# Reading a minibinder interface on an HTH domain

The binder covers a mostly helical surface of a DNA binding HTH domain-containing protein from Alphaproteobacteria, where aromatic side chains lie among acidic and basic ones. All structures and outcomes here are computed predictions, with no affinity measurements behind them.

Target sequence: MLNEGLGAVVEKYLRRFYDEAAEAAEQANVYDFVIEEVERRLISVTLDVAKGNRLKTAKILGLNRNTLLKKMRRLDLDDKWIEKRAVERKPLLRERKRK

Starting minibinder, 88 residues: GLSEEELKEEVAGPYGPEVREAAERLKRASKEEAKRIARELASEMSPSDAFFSLLLFAPEIRAHGEEAREATREALAELIRLWIERRR

Predicted structure:
Amino acid sequence: MLNEGLGAVVEKYLRRFYDEAAEAAEQANVYDFVIEEVERRLISVTLDVAKGNRLKTAKILGLNRNTLLKKMRRLDLDDKWIEKRAVERKPLLRERKRK
Amino acid sequence: GLSEEELKEEVAGPYGPEVREAAERLKRASKEEAKRIARELASEMSPSDAFFSLLLFAPEIRAHGEEAREATREALAELIRLWIERRR
């Protein structure tokens, strides 16, 4: 993974997508399906960087604040998702800590 | 570098355990069970998150036979159907 560019990673996922779900893909708007997932991940990571600050997030992304809030609502990015993500980031355990 | 196992965890984010559990169930699932498994995942995470997370498990599940492969295809199709329904 570290040795691959972003485009190569996206292509790998898309080829597997078509291999595993070709018939369903013909029924879906594949463009929107894929782009919305990328948007969700982009916004989510940027929210992490901005420590949840939506105005800062919008500025980093080059979006109007209202545009960001609309996208977050549509993409199901809410406080529950953010809070669950924070819980899954466990601090380093003391007995396993290394210098 | 990330191993394939580490990648599965990173892509699923906070829902790694739920996705892994779903993948294990799909190894022995009927088509109807596969649809139910997909709906359960979609109650925890967005259908597209579930789709792309579960997609990483497809090779592992496929190794358990043609029925497991068909169940996986059915689950992925159900996630796409749920995504379509949400957009209306």
């Amino acid at each position: 993974m570290l040795n691959e560019g972003l485009g190569a990673v996206v292509e790998k996922y898309l080829r597997r997508f078509y291999d595993e779900a070709a018939e369903a893909a013909e029924q879906a708007n594949v463009y929107d399906f894929v782009i919305e997932e990328v948007e969700r991940r982009l916004i989510s990571v940027t929210l992490d960087v901005a420590k949840g600050n939506r105005l800062k997030t919008a500025k980093i992304l080059g979006l109007n604040r209202n545009t960001l809030l609309k996208k977050m609502r549509r993409l199901d990015l809410d406080d529950k998702w953010i809070e669950k993500r924070a819980v899954e980031r466990k601090p380093l355990l003391r007995e396993r800590k290394r210098k | 570098g990330l191993s394939e196992e580490e990648l599965k965890e990173e892509v699923a984010g906070p829902y790694g355990p739920e996705v892994r559990e779903a993948a294990e169930r799909l190894k022995r699932a009927s088509k109807e069970e596969a649809k139910r498994i997909a709906r359960e995942l979609a109650s925890e995470m967005s259908p597209s998150d579930a789709f792309f997370s579960l997609l990483l498990f497809a090779p592992e599940i496929r190794a358990h036979g043609e029925e497991a492969r068909e169940a996986t295809r059915e689950a992925l199709a159900e996630l796409i159907r749920l995504w379509i329904e949400r957009r209306r």

The binder's helix 4 lies across target F17, F33 and E37, its helix 5 runs past target E20, A24 and D32, and an early loop meets target W81 and K84. Every mutation is in the binder, and each variant is compared with the current lead, initially the starting design.

## 1. L55->R + R87->A

Q: How does L55->R + R87->A, in helices 4 and 5, fare?

A: It ranks far worse, and the model cannot place it reliably. In the lead, L55 rests against target R16, F17 and E20, while R87 forms salt bridges with target D32 and E36. Arginine at 55 would bring charge to a partly nonpolar site, and alanine at 87 cannot form those bridges. Either could be responsible.

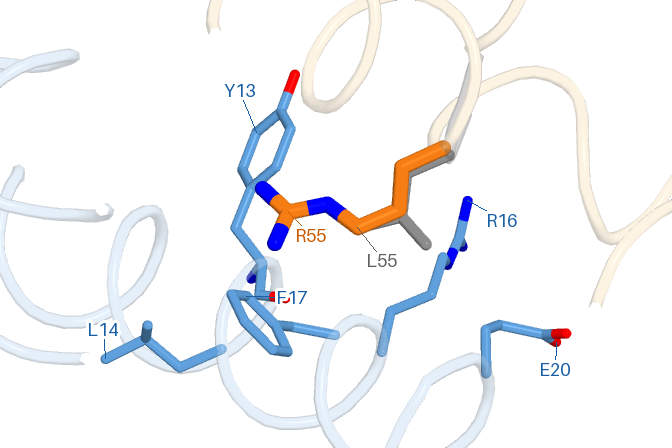
L55->R laid onto the earlier design's pose near target R16, F17 and E20, with the old side chain gray, the new one orange and target residues blue. In every panel, a dashed line is a polar contact in that particular model; the text follows the consensus of the predictions, so the two can differ.

## 2. D49->N

Q: What does D49->N do in helix 4?

A: The ranking is about the same, so the lead stays. D49 makes a salt bridge with target R41 and touches R40, but sits near the like charge of E37. Neutral N49 only hydrogen-bonds to target R41. Relief from repulsion may offset the lost attraction.

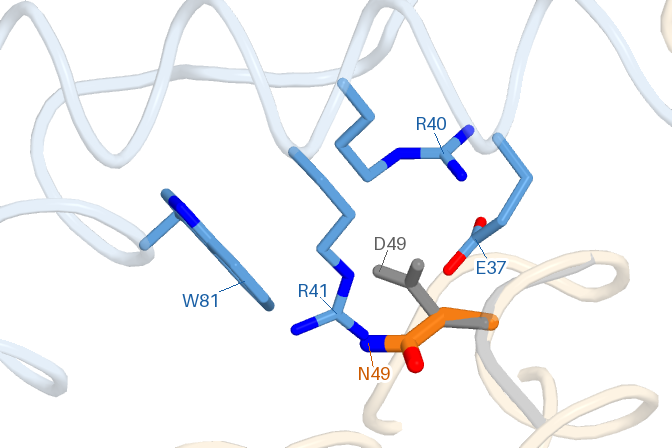
D49->N with target E37, R40 and R41.

## 3. S48->D + F51->E

Q: What comes of S48->D + F51->E, both in helix 4?

A: The pair is predicted to weaken binding, and its placement is uncertain. In the lead, S48 touches target F33 and hydrogen-bonds to R40, while F51 lies against target F17, A21 and F33. Burying carboxylates among aromatic rings, near target E36 and E37, is probably costly, though neither mutation is isolated.

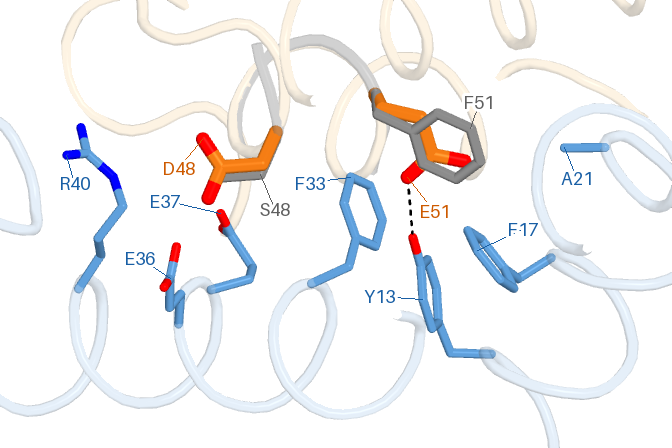
S48->D + F51->E with target F17, A21, F33, E37 and R40.

## 4. L55->H

Q: How does L55->H compare with the lead?

A: It ranks worse, with no dependable bound structure. This single change shows that position 55 matters in itself. Histidine's flat, polar ring probably fits less well than leucine between target F17 and the aliphatic stems of R16 and E20.

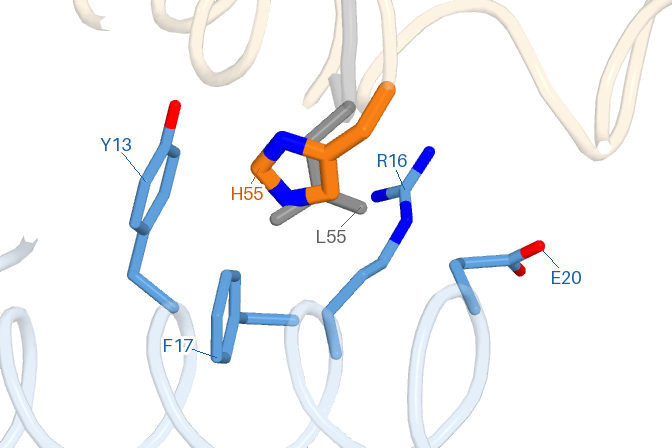
L55->H with target Y13, R16, F17 and E20.

## 5. D49->E + L55->P

Q: What happens with D49->E + L55->P?

A: Predicted binding weakens, and no reliable arrangement emerges. Glutamate would keep a negative charge near target E37. Proline would replace the leucine beside target F17 and, lacking a backbone amide hydrogen, could distort helix 4. Their effects cannot be separated.

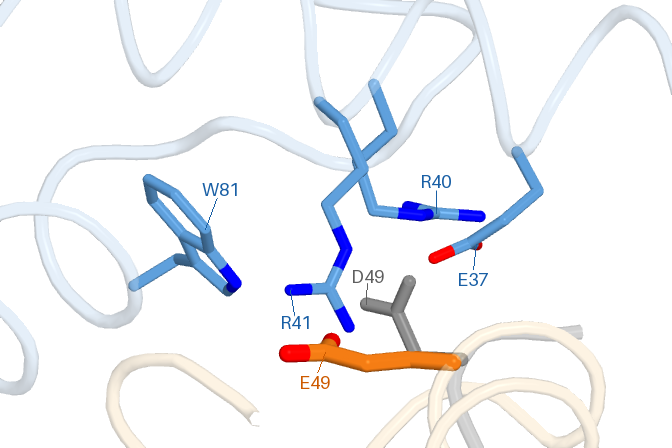
D49->E with target E37, R40 and R41.

## 6. D49->S

Q: Where does D49->S rank?

A: It ranks better and becomes the current lead. S49 gives up the salt bridge to target R41 but hydrogen-bonds to target E37 and R40, with a backbone hydrogen bond to E37 as well. Asparagine also removed the charge, without benefit, so the gain likely comes from a short hydroxyl side chain that turns target E37 into a partner.

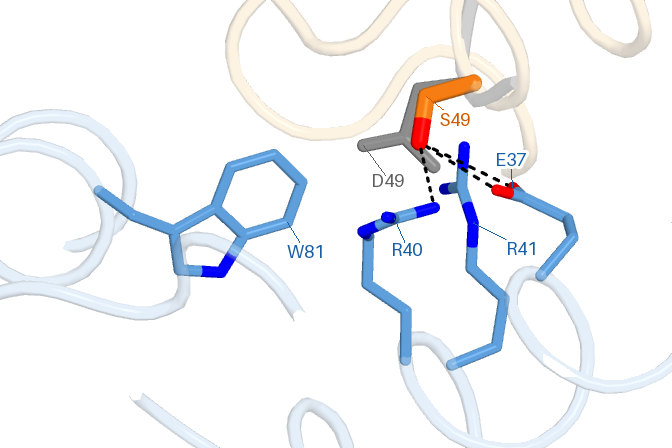
D49->S with target E37, R40 and R41.

## 7. S48->W

Q: What is the effect of S48->W?

A: It ranks far worse, and the model finds no convincing way to dock it. S48 fits against target F33 while hydrogen-bonding to R40. Tryptophan removes the hydroxyl and adds a large ring system, probably more than this spot can hold.

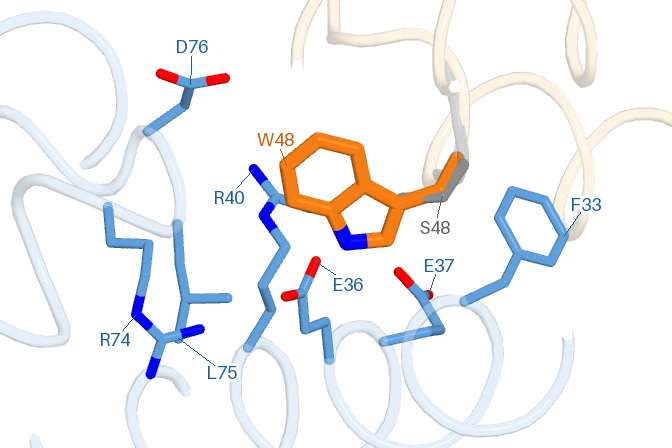
S48->W with target F33, E36, E37 and R40.

## 8. S48->T + F51->V

Q: How does S48->T + F51->V turn out?

A: The pair is predicted to strengthen binding, and both mutations are carried forward. T48 keeps serine's contacts with target F33 and R40, adds contact with E36 and hydrogen-bonds to E37. V51 leaves target A21 but still meets F17 and F33, and binder F52 and I80 now reach target F17 too. The smaller valine may let its neighbours settle closer, though the credit belongs to the pair.

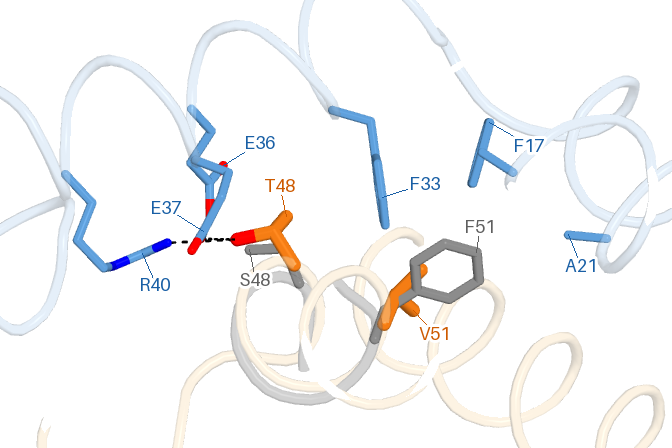
S48->T + F51->V with target F17, F33, E36, E37 and R40.

## 9. R69->K

Q: What follows from R69->K in helix 5?

A: The ranking hardly moves, and R69 stays. Arginine forms salt bridges with target D19 and E20, whereas lysine makes no lasting contact. Binder R62 gains contact with target E20, so a neighbour may compensate, or these bridges may contribute little.

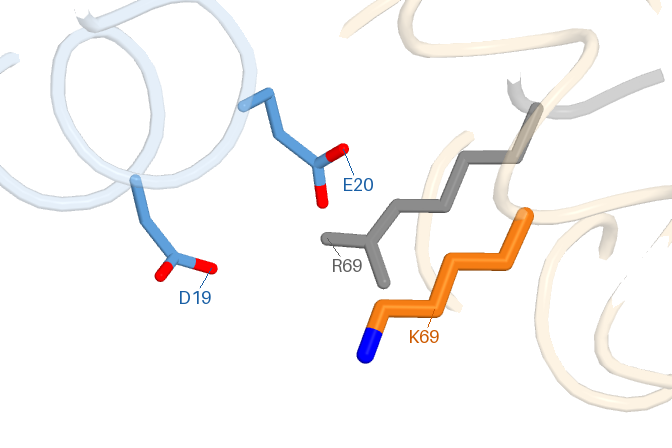
R69->K with target D19 and E20.

## 10. Y15->F

Q: What does Y15->F do in the early loop?

A: Predicted binding is essentially unchanged, and the lead keeps Y15. Both rings lie against target W81 and K84, which suggests that the tyrosine hydroxyl adds little here.

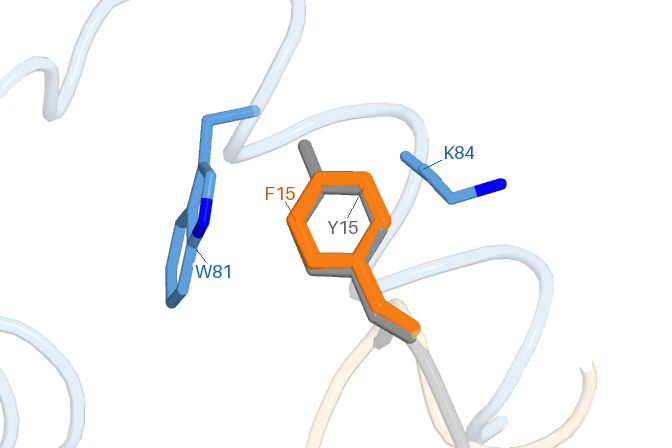
Y15->F with target W81 and K84.

## 11. L56->A

Q: How does L56->A, in helix 4, fare?

A: This variant ranks better and takes over as lead. Alanine still touches target Y13, as leucine did. Binder R73 gains a salt bridge with target E20, while binder A58 loses contact with it. Less bulk may let the helices seat differently, but the contacts at 56 do not themselves explain the gain.

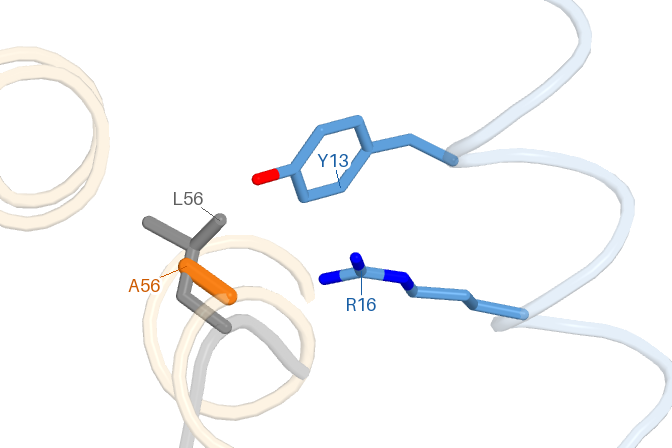
L56->A with target Y13 and R16.

## 12. G13->R + T72->F

Q: What comes of G13->R + T72->F, in the early loop and helix 5?

A: Together they are predicted to strengthen binding, and both join the lead. Binder G13 only grazes target R41 and R85. R13 hydrogen-bonds through its backbone to target R41, bonds to the backbone of R85 and leans on R89, despite the like charges of R85 and R89. F72 rests on target E20, where threonine had no stable contact, and binder A56 gains a backbone hydrogen bond to target R16. Either mutation could supply the benefit.

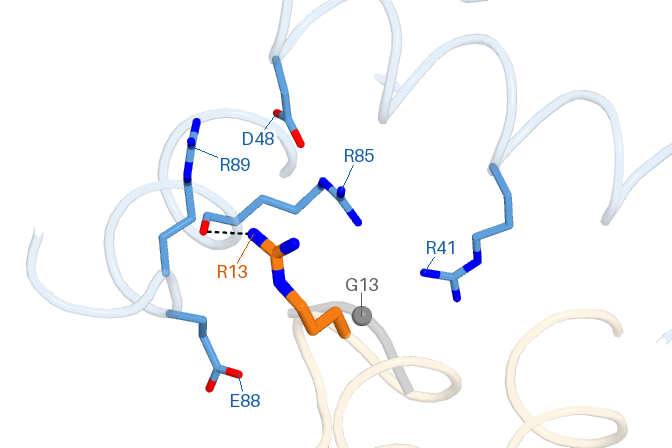
G13->R with target R41, R85, E88 and R89.

## 13. F52->L

Q: Where does F52->L, in helix 4, rank?

A: It ranks worse. F52 spans target F17, F33, V34 and E37, while leucine keeps only E37 and picks up Y13. Farther off, binder R13 loses its backbone bond to target R41, and binder E18 its salt bridge with target K84. The larger ring seems necessary to fill this hydrophobic patch and perhaps steadies the whole interface.

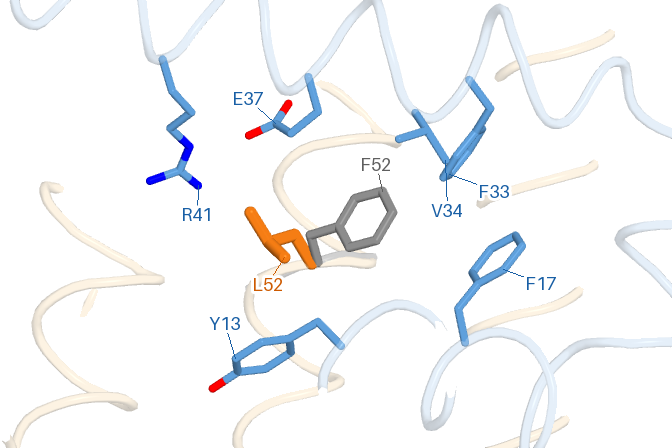
F52->L with target Y13, F17, F33, V34 and E37.

## 14. T48->L + I80->F

Q: What happens with T48->L + I80->F, in helices 4 and 5?

A: The pair ranks far worse. L48 still touches target F33 and E36 but loses threonine's hydrogen bonds to E37 and R40. F80 keeps isoleucine's contacts with target F17, A24 and F33 and adds A28. Binder S46 loses its bond to target R40, and binder F52 its contact with target F17.

New salt bridges, from binder E4 to target K12 and binder R13 to target D48, do not compensate. The missing hydroxyl, crowding by the new ring, or both could explain the drop.

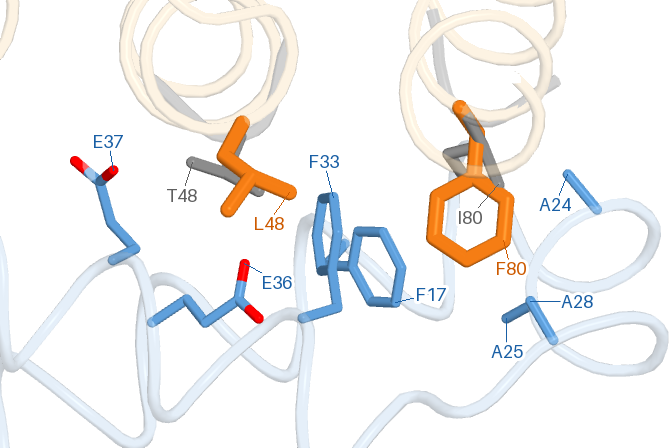
T48->L + I80->F with target F17, A24, A28, F33, E36 and E37.

## 15. F72->K + A77->V

Q: How does F72->K + A77->V, in helix 5, turn out?

A: Weaker binding is predicted. K72 replaces the ring's contact with target E20 by a salt bridge, and V77 presses on target A24, which alanine only brushed. Meanwhile binder R69 loses its bridge to target E20, and binder A56 its backbone bond to target R16. Lysine may merely displace an existing partner, or valine may push the helix outward.

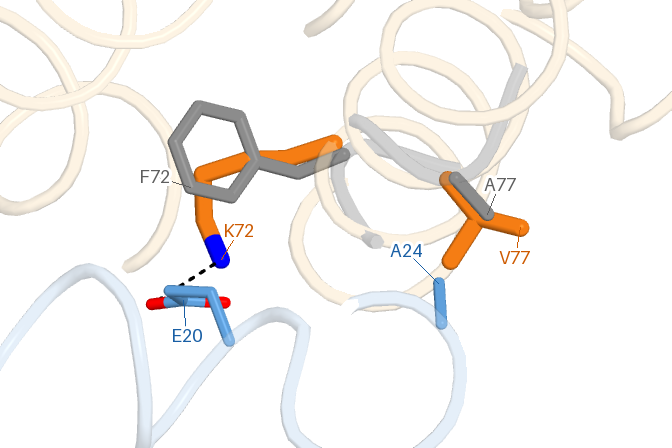
F72->K + A77->V with target E20 and A24.

## 16. L2->I + L55->Q

Q: What is the effect of L2->I + L55->Q, near the N-terminus and in helix 4?

A: The variant ranks worse. Either side chain at binder position 2 only skims target M1 and L2. Q55 retains contact with target Y13 and R16 and adds a hydrogen bond to the R16 backbone, but loses leucine's contacts with F17 and E20. Binder A56 also loses its bond to target R16. Position 55 is the likelier cause, consistent with the histidine result, although this pair does not isolate it.

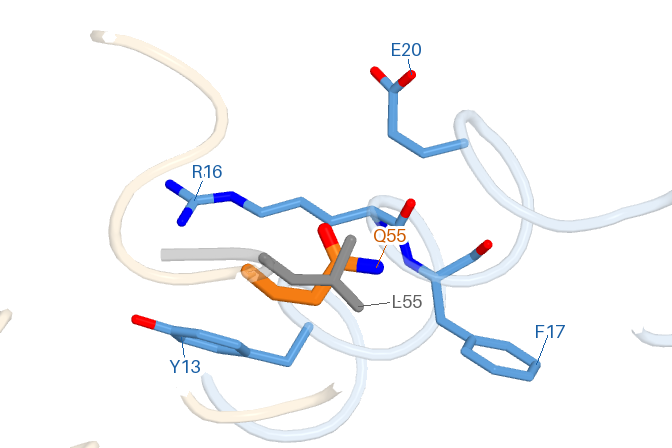
L55->Q with target Y13, R16, F17 and E20.

## The resulting design

The best design is variant 12, which carries G13->R + S48->T + D49->S + F51->V + L56->A + T72->F. It ranks far better than the start, and its interface is predicted with confidence.

Final sequence: GLSEEELKEEVARPYGPEVREAAERLKRASKEEAKRIARELASEMSPTSAVFSLLAFAPEIRAHGEEAREAFREALAELIRLWIERRR

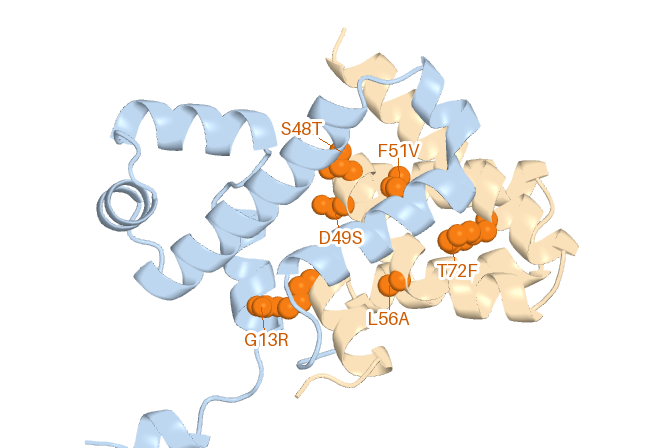
The whole final complex, with the target pale blue, the binder pale orange and side chains that differ from the start as orange spheres.

## What this target wants

The predictions favor hydrophobic cover over target F17 and F33, with phenylalanine at binder position 52 and leucine at 55, flanked by V51 and I80. Beside target E37 and R40, they favor small hydroxyl side chains at binder 48 and 49. Alanine is preferred to leucine at binder 56, and binder R13 and F72 are supported as a pair.

Around this core, binder P14 and an aromatic ring at 15 cover target W81 and K84, while binder W83 and R87 meet target D32, although none of these is shown to be essential.

The predictions argue against bulk at binder 48, polar or helix-breaking residues at 55, trading the ring at 52 for leucine, and acids at 48 and 51 together. An added salt bridge or hydrogen bond is no guarantee of stronger predicted binding when close-fitting contacts are lost along with it.